# Side-chain swaps in a minibinder against a Bacillaceae VOC domain-containing protein

The target was a VOC domain-containing protein from Bacillaceae, possibly just one domain of it.

Target sequence: MAFKIELFVIDLHQSIHFYQEILGCSLMKQGENSALFKNEDTFLLLTGESILDEDHYFKKRNLANKGVGVELILSVDDVNDHYEQITKVALGVIESPIKHQSWGATDFRVIDPDGYYIRLTSKG

Starting binder: GLEALEKYLTPRQREIKEANEEEYERRLRRAARDHAGDPEEFRLWARAIREFFLRQRESLLLVAPREALARQ

The two are predicted to dock like this:
């Protein structure tokens, strides 16, 4: 049994830039209306929402706040290095600055172009 | 310019635009609190936040007419 996460996005090119260039995720393959990322054992699929027909669940529900109640957690080897790189090129994506947690983790949080919420955190 | 494209927004897209505007204001208020007493740092964050939300607004407005045309 395996997880794959699919995010429906307004502007696929902007989202590819965010995940590939800003977050440093590994793009595996790109189609006309989709992009597949693989990071270790997980898959992230970006799909342009313009392909959804008017009867689709996401079109019918008129959902303005994507991903509410969900936080994507990305475990990285060097969270301080990621923070430094992101602040240099895209400071505006930082929703919550880097913090050393009392239980030992170091993390920060970003928002993607569609409002999906992502935590970058230390592996251990 | 881009204001003329607002007529192509669906009700859902208009809600997204309004939610992003509200989030922009929230982010600015927090930056003002977090960097009270450091005007240079506040200006750096405020500019970065503005650029991020302007980019989201532009993407939404540029996508809307294409989707309106595809529905014909």
């Amino acid at each position: 049994m395996a997880f794959k996460i699919e995010l429906f996005v307004i502007d696929l090119h902007q989202s590819i830039h965010f995940y590939q260039e800003i977050l440093g995720c590994s793009l595996m393959k790109q189609g006309e209306n989709s992009a597949l990322f693989k990071n270790e054992d997980t898959f992230l699929l970006l799909t342009g929402e313009s392909i959804l027909d008017e009867d689709h669940y996401f079109k019918k529900r008129n959902l303005a706040n994507k991903g509410v109640g969900v936080e994507l957690i990305l475990s990285v080897d060097d969270v301080n290095d990621h923070y430094e790189q992101i602040t240099k090129v895209a400071l505006g994506v930082i929703e919550s600055p880097i913090k050393h947690q009392s239980w030992g983790a170091t993390d920060f949080r970003v928002i993607d172009p569609d409002g999906y919420y992502i935590r970058l955190t230390s592996k251990g | 310019g881009l204001e003329a494209l607002e007529k192509y927004l669906t009700p859902r897209q208009r809600e997204i635009k309004e939610a992003n505007e509200e989030e922009y204001e929230r982010r600015l208020r927090r930056a003002a609190r977090d960097h009270a007493g450091d005007p240079e740092e506040f200006r750096l964050w405020a500019r970065a936040i503005r650029e991020f939300f302007l980019r989201q607004r532009e993407s939404l407005l540029l996508v809307a007419p294409r989707e309106a045309l595809a529905r014909q």

All structures and binding effects here were predicted from computer-built complexes, not measured.

## 1. R12F and I49L

In this model, R12F with I49L appeared to leave the binder far worse at binding than the starting design, which remained the reference. Binder R12, in helix 2, had formed a salt bridge with target E49 while sitting near the like-charged target K66. Binder I49, in helix 3, had only grazed target G92.

The variant could not be placed reliably, so its contacts were unknown. Phenylalanine offers a carboxylate no polar partner, a plausible cost, though I49L may also have mattered.

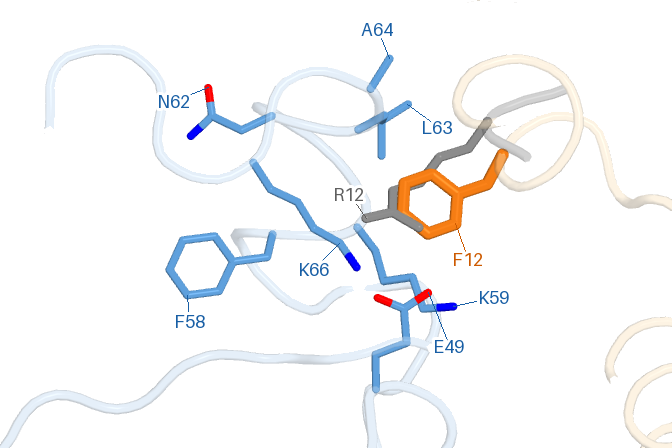
R12F, with the old side chain in gray, the new one in orange and target residues including E49, K59 and K66 in blue. Only one of the repeated predictions is pictured each time, with dashes for its possible hydrogen bonds; the discussion ignores those that don't recur across predictions.

## 2. R12Y and E25R

Our model suggested that R12Y with E25R enhanced recognition of the target. Binder Y12 replaced the salt bridge with a hydrogen bond to target E49 and packed against target E49 and K59. Tyrosine probably suited this mixed-charge patch by keeping a polar link without putting a positive charge beside target K66.

Binder position 25, also in helix 2, made no lasting contact before or after, though its contribution was not isolated. Both swaps entered the reference.

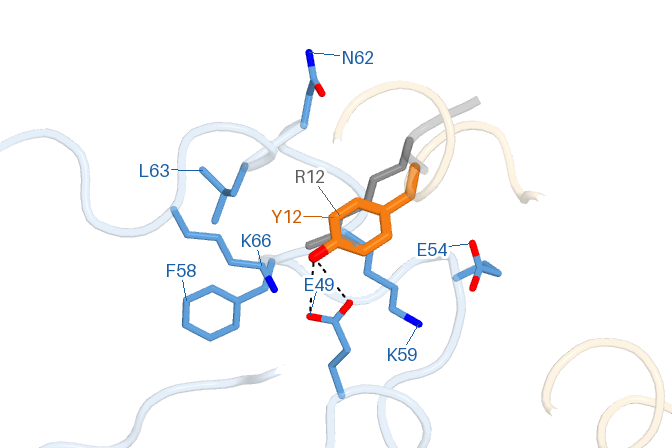
R12Y among target residues including E49, K59 and K66.

## 3. I16T and A19L

The I16T and A19L form was predicted to perform far worse than the reference. In helix 2, binder I16 had rested against target I10 and A64, whereas the smaller, more polar threonine kept only A64. Binder L19 leaned on target A64, which alanine had merely brushed.

Binder E15 also gained packing there, but binder Q56 lost a hydrogen bond to target Q14. Extra contact with target A64 apparently did not offset the losses, and neither swap was kept.

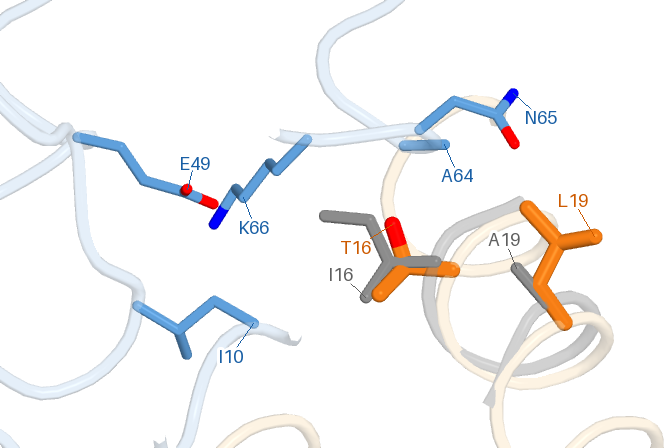
I16T and A19L with target residues including I10, A64 and N65.

## 4. Y12Q, Q56N and S59N

In this model, Y12Q, Q56N and S59N together left the binder much poorer at binding. Binder Q12 lost tyrosine's contacts with target E49 and K59 and only skimmed target A64. In helix 3, both new asparagines retained hydrogen bonds to target Q14. Binder N56 still lay against target P113, while binder position 59 shifted its packing from target D11 to I10.

Binder I16 and E67 also came away from target I10 and S50, respectively. The missing tyrosine seemed the likeliest cause, but all three swaps were dropped together.

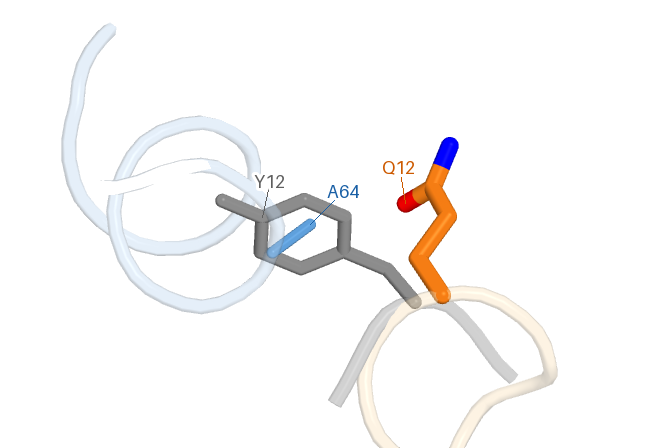
Y12Q near target A64, with the old binder overlaid on the new pose.

## 5. R30E and F52D

Our model suggested that R30E with F52D severely hindered recognition, and it found no trustworthy placement. Binder R30, in helix 2, had held target E95 through a salt bridge, packing and a hydrogen bond to its backbone. Binder F52, in helix 3, had covered target G92, V93 and I111.

Glutamate would be expected to repel target E95, and aspartate would put a charge on a nonpolar patch. Either could have explained the result, and the reference stood.

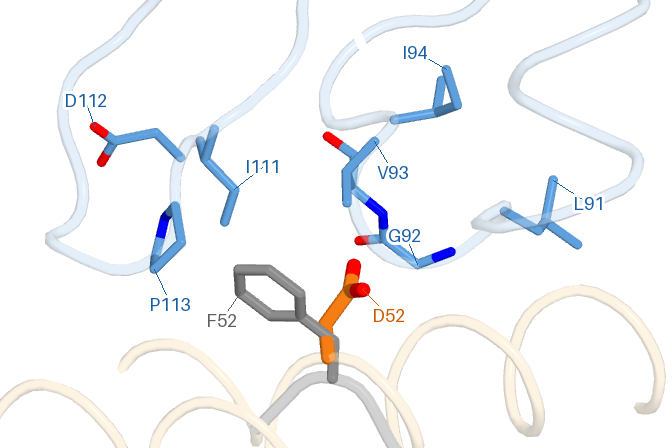
F52D with target residues including G92, V93 and I111, the variant overlaid on the earlier design's pose.

## 6. T10R and E67Y

Against the target, the T10R and E67Y form fared far worse than the reference in the prediction. Binder T10, in a loop, had packed against target E54, and binder E67, in helix 3, against target S50.

Both replacements were bulkier and may not have fitted, but without a dependable complex the cause stayed unclear. Neither was retained.

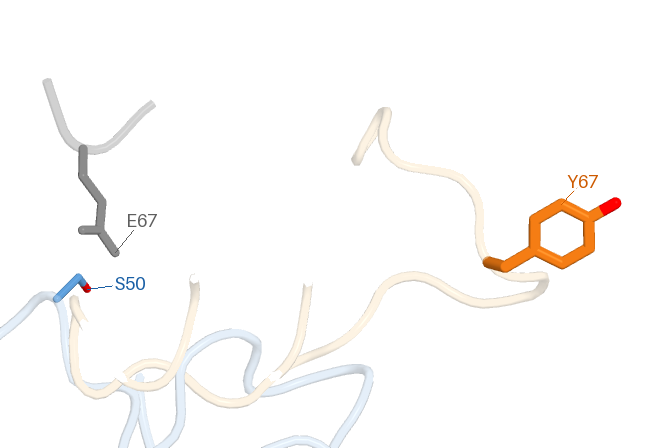
E67Y beside target S50, with the variant superimposed on the earlier design's pose.

## 7. N20Q, L44K and L69E

In this model, N20Q, L44K and L69E appeared to make the binder better at binding. Binder K44, in helix 3, lay against target L91 as leucine had, presumably using the hydrocarbon stretch of its side chain. Binder Q20, in helix 2, just reached target I10, where asparagine had made no stable contact. Binder position 69, in helix 3, stayed unengaged.

Binder E15 also gained packing with target L63. These modest changes did not clearly explain the gain. All three swaps joined the reference.

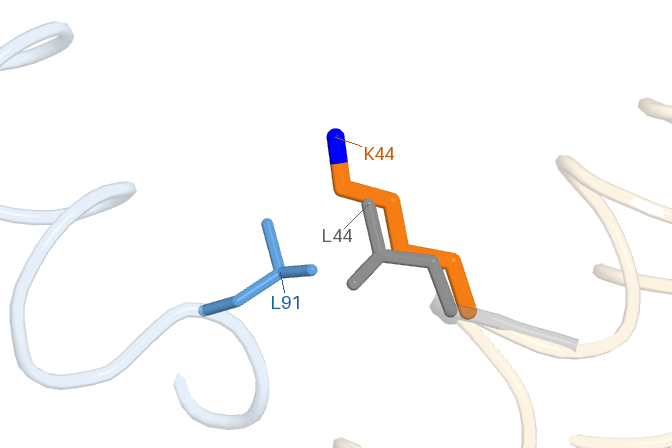
L44K next to target L91.

## 8. T10N and R27Y

Our model suggested that T10N with R27Y greatly impaired recognition, leaving the binder's position uncertain. Binder R27, in helix 2, had hydrogen-bonded to the backbone of target G92 and I94, while binder T10 had touched target E54.

Arginine can donate hydrogen bonds to several carbonyls at once, which tyrosine probably could not reproduce. The loop swap may have shared the blame, and both were discarded.

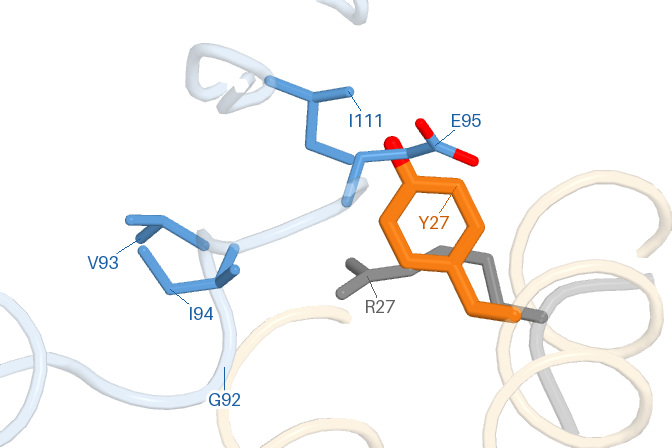
R27Y with target residues including G92, I94 and E95.

## 9. R55K and V63D

The R55K and V63D form was predicted to perform worse than the reference. Both sites lay in helix 3. Binder K55 packed against target Q14, which arginine had only grazed. Binder V63 had lightly touched target I10 and D11, and aspartate kept only the former.

Binder E67 and R71 gained salt bridges to target K59 and E54, respectively, although E67 also approached the like charge of target E54. Binder Q56 lost its packing with target P113, as did binder L60 with target I10. An acid near target I10 and D11 may have unsettled this stretch. The reference was unchanged.

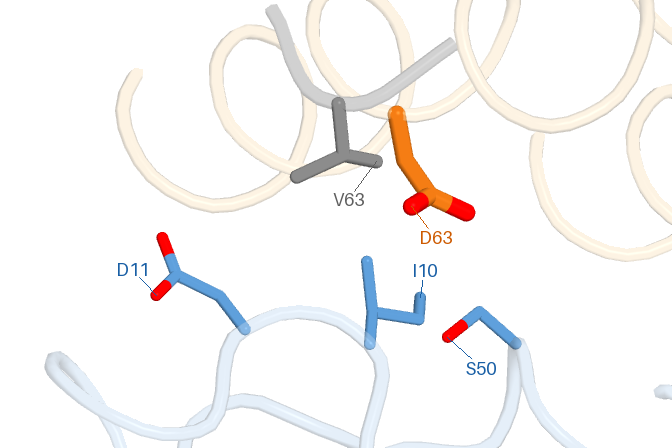
V63D with target I10, D11 and S50.

## 10. E23V, R27V and F52M

In this model, E23V, R27V and F52M left the binder far worse at binding, with no reliable docked arrangement. Binder E23, in helix 2, had hardly touched target I111, but binder R27 and F52 had both engaged the target segment from G92 to I94.

Valine's side chain cannot make arginine's hydrogen bonds, and methionine lacks phenylalanine's flat face, so that segment may have lost both partners. None of the swaps was kept.

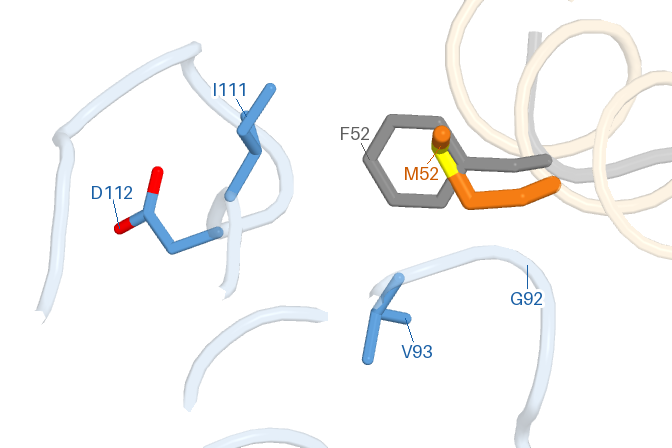
F52M with target G92, V93, I111 and D112.

## 11. E23M and F53Y

Our model suggested that E23M with F53Y improved recognition. Binder M23 gave up glutamate's glancing contact with target I111, and binder position 53, in helix 3, made no persistent contact with either ring. Neighboring binder F52 gained packing with target D112, while binder Y12 and E15 lost theirs with target L63, and binder Q56 with target P113.

The contacts gave no clear explanation. Removing an acid may have helped, since binder E23 had sat near target E95 in the starting design. Both swaps were carried forward.

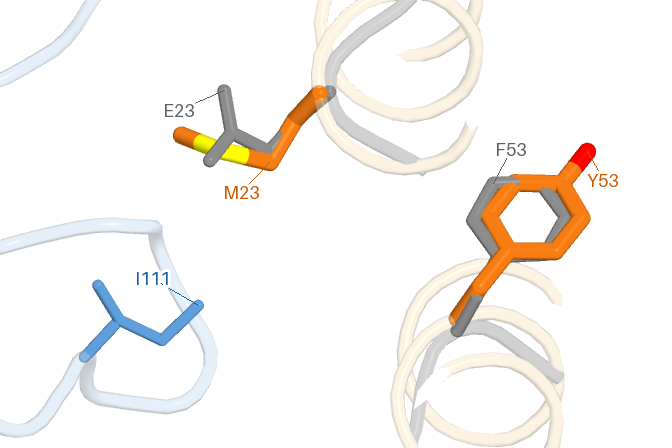
E23M and F53Y shown with target I111.

## 12. R27I and W45R

The R27I and W45R form performed far below the reference in the prediction and could not be positioned with confidence. Binder R27 had bonded to the backbone of target G92 and I94 and rested on target I111. Binder W45, in helix 3, had covered target L91 and I94.

The swaps removed a hydrogen-bond donor at one site and brought a charge to a greasy surface at the other. Both were plausible mismatches, and neither was adopted.

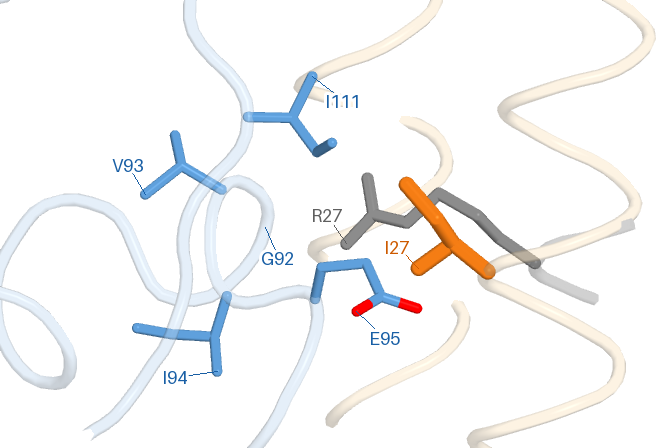
R27I with target residues including G92, I94 and I111.

## 13. Y12V, F52N and S59R

In this model, Y12V, F52N and S59R appeared to weaken binding greatly. Binder V12 touched target L63 instead of E49 and K59. Binder N52 kept target G92 but lost V93, I111 and D112. Binder R59 bonded to and lay against target Q14, giving up serine's hydrogen bond and packing with target D11.

Binder T10, L60 and E67 lost their packing too. With losses so widespread, no single swap could be blamed, and the reference stayed.

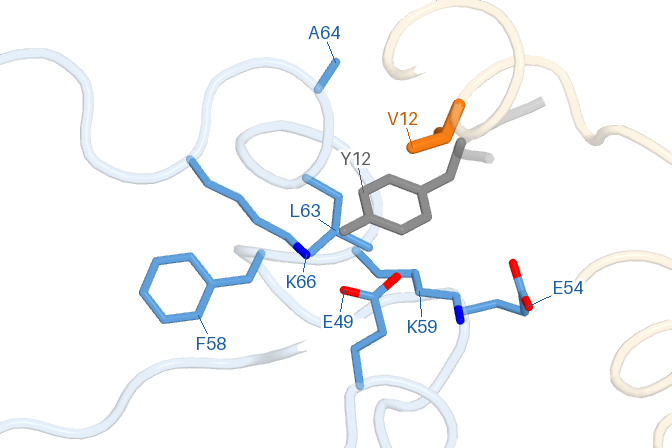
Y12V among target residues including E49, K59 and L63.

## 14. Y12F and A19L

Our model suggested that Y12F with A19L strongly hindered recognition. Binder F12 packed against target K59, N62, L63 and A64 but, lacking the hydroxyl, no longer engaged target E49. Binder L19 pressed on target A64 and N65, which alanine had only brushed. Binder T10 lost target E54, and binder F52 lost target D112.

This fitted a need for a polar link to target E49. However, A19L had also appeared in variant 3, so the hydroxyl's value was not isolated. Both swaps were dropped.

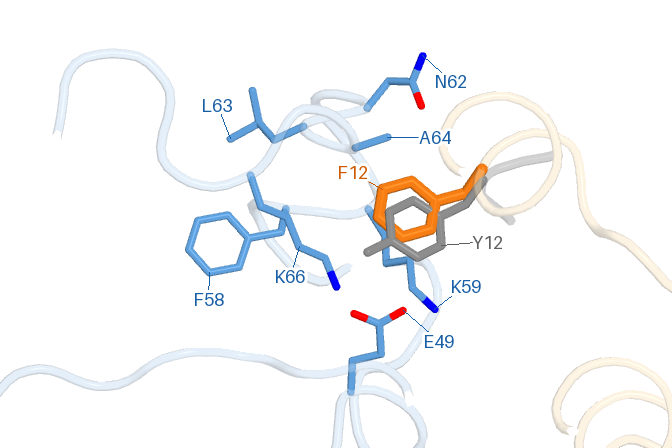
Y12F with target residues including E49, K59, N62, L63 and A64.

## 15. Y12Q, R30E and F52A

The Y12Q, R30E and F52A form was predicted to do far worse than the reference. Binder Q12 traded target E49 and K59 for L63. Binder E30 set a like charge beside target E95, where arginine had formed a salt bridge and a backbone hydrogen bond. Binder A52 reached only target G92, and binder T10 lost target E54.

New contacts from binder E15, I16 and Q56 to target N62, L63 and P113, respectively, apparently could not compensate. Nothing was carried forward.

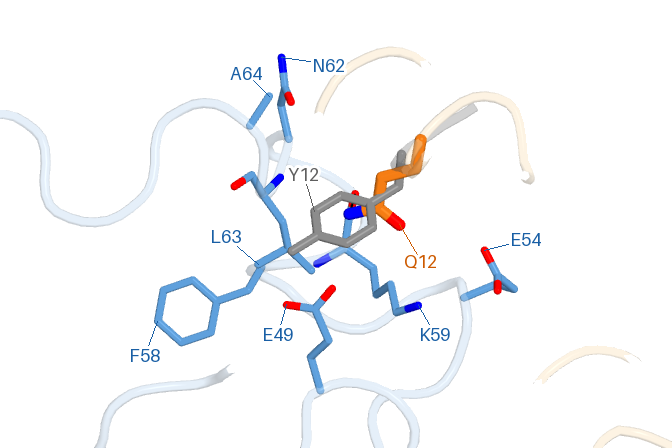
Y12Q with target residues including E49, K59 and L63.

## 16. E15S and R27T

In this model, E15S with R27T left the binder far worse at binding. Binder position 15, in helix 2, only skimmed the target loop around N62 and A64 in either form. Binder T27 lost the hydrogen bonds to the backbone of target G92 and I94 and scarcely reached target I94, E95 and I111.

Binder M23 and R30 gained packing with target I111 and E95, respectively, and binder F52 exchanged target D112 for P113. Threonine was probably too short to replace arginine, and neither swap was kept.

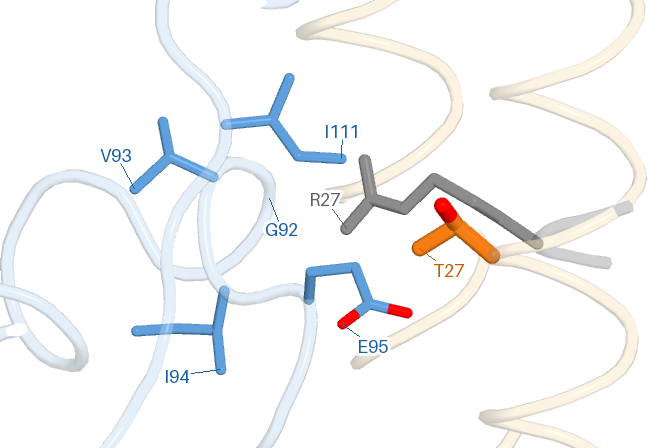
R27T with target residues including G92, I94, E95 and I111.

## The best design and what the predictions favored

Variant 11 was the best overall, with a confidently modelled interface and far better predicted binding than the start. It carried R12Y, N20Q, E23M, E25R, L44K, F53Y and L69E.

Final binder: GLEALEKYLTPYQREIKEAQEEMYRRRLRRAARDHAGDPEEFRKWARAIREFYLRQRESLLLVAPREAEARQ

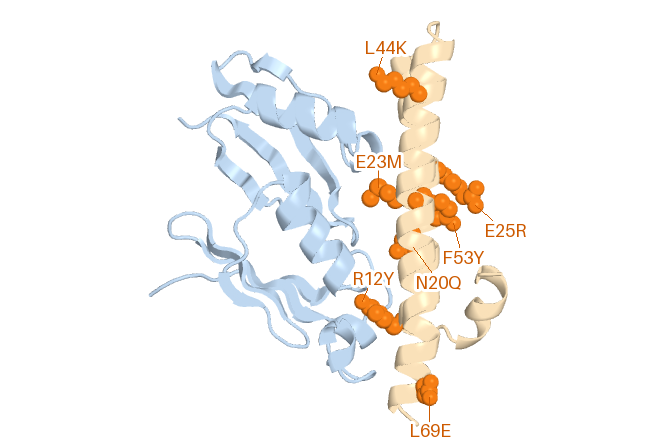
The whole final complex, with the target in pale blue, the binder in pale orange and side chains that differ from the start as orange spheres.

Because swaps always came in groups, the preferences at single positions were inferences. On binder helix 2, the predictions favored tyrosine at 12, combining ring packing with a hydrogen bond to target E49. They favored arginine at 27 for the backbone of target G92 and I94, and at 30 for target E95. Near target A64, they preferred isoleucine at binder position 16 with a small alanine at 19.

On helix 3, they favored large aromatics: binder W45 over target L91 and I94, and binder F52 over target G92, V93, I111 and D112. Binder K44 and A48 added packing with target L91, as did binder L60 with target I10, while the small, polar binder S59 linked target D11 and Q14.

The predictions disfavored variants that broke the link to target E49, replaced binder R27 or F52, put an acid opposite target E95, or brought charge to binder positions 45 or 63. Variants that altered binder T10 or enlarged binder A19 also fared poorly, and extra contacts with the target loop from N62 to N65 did not make up for losses at the main sites.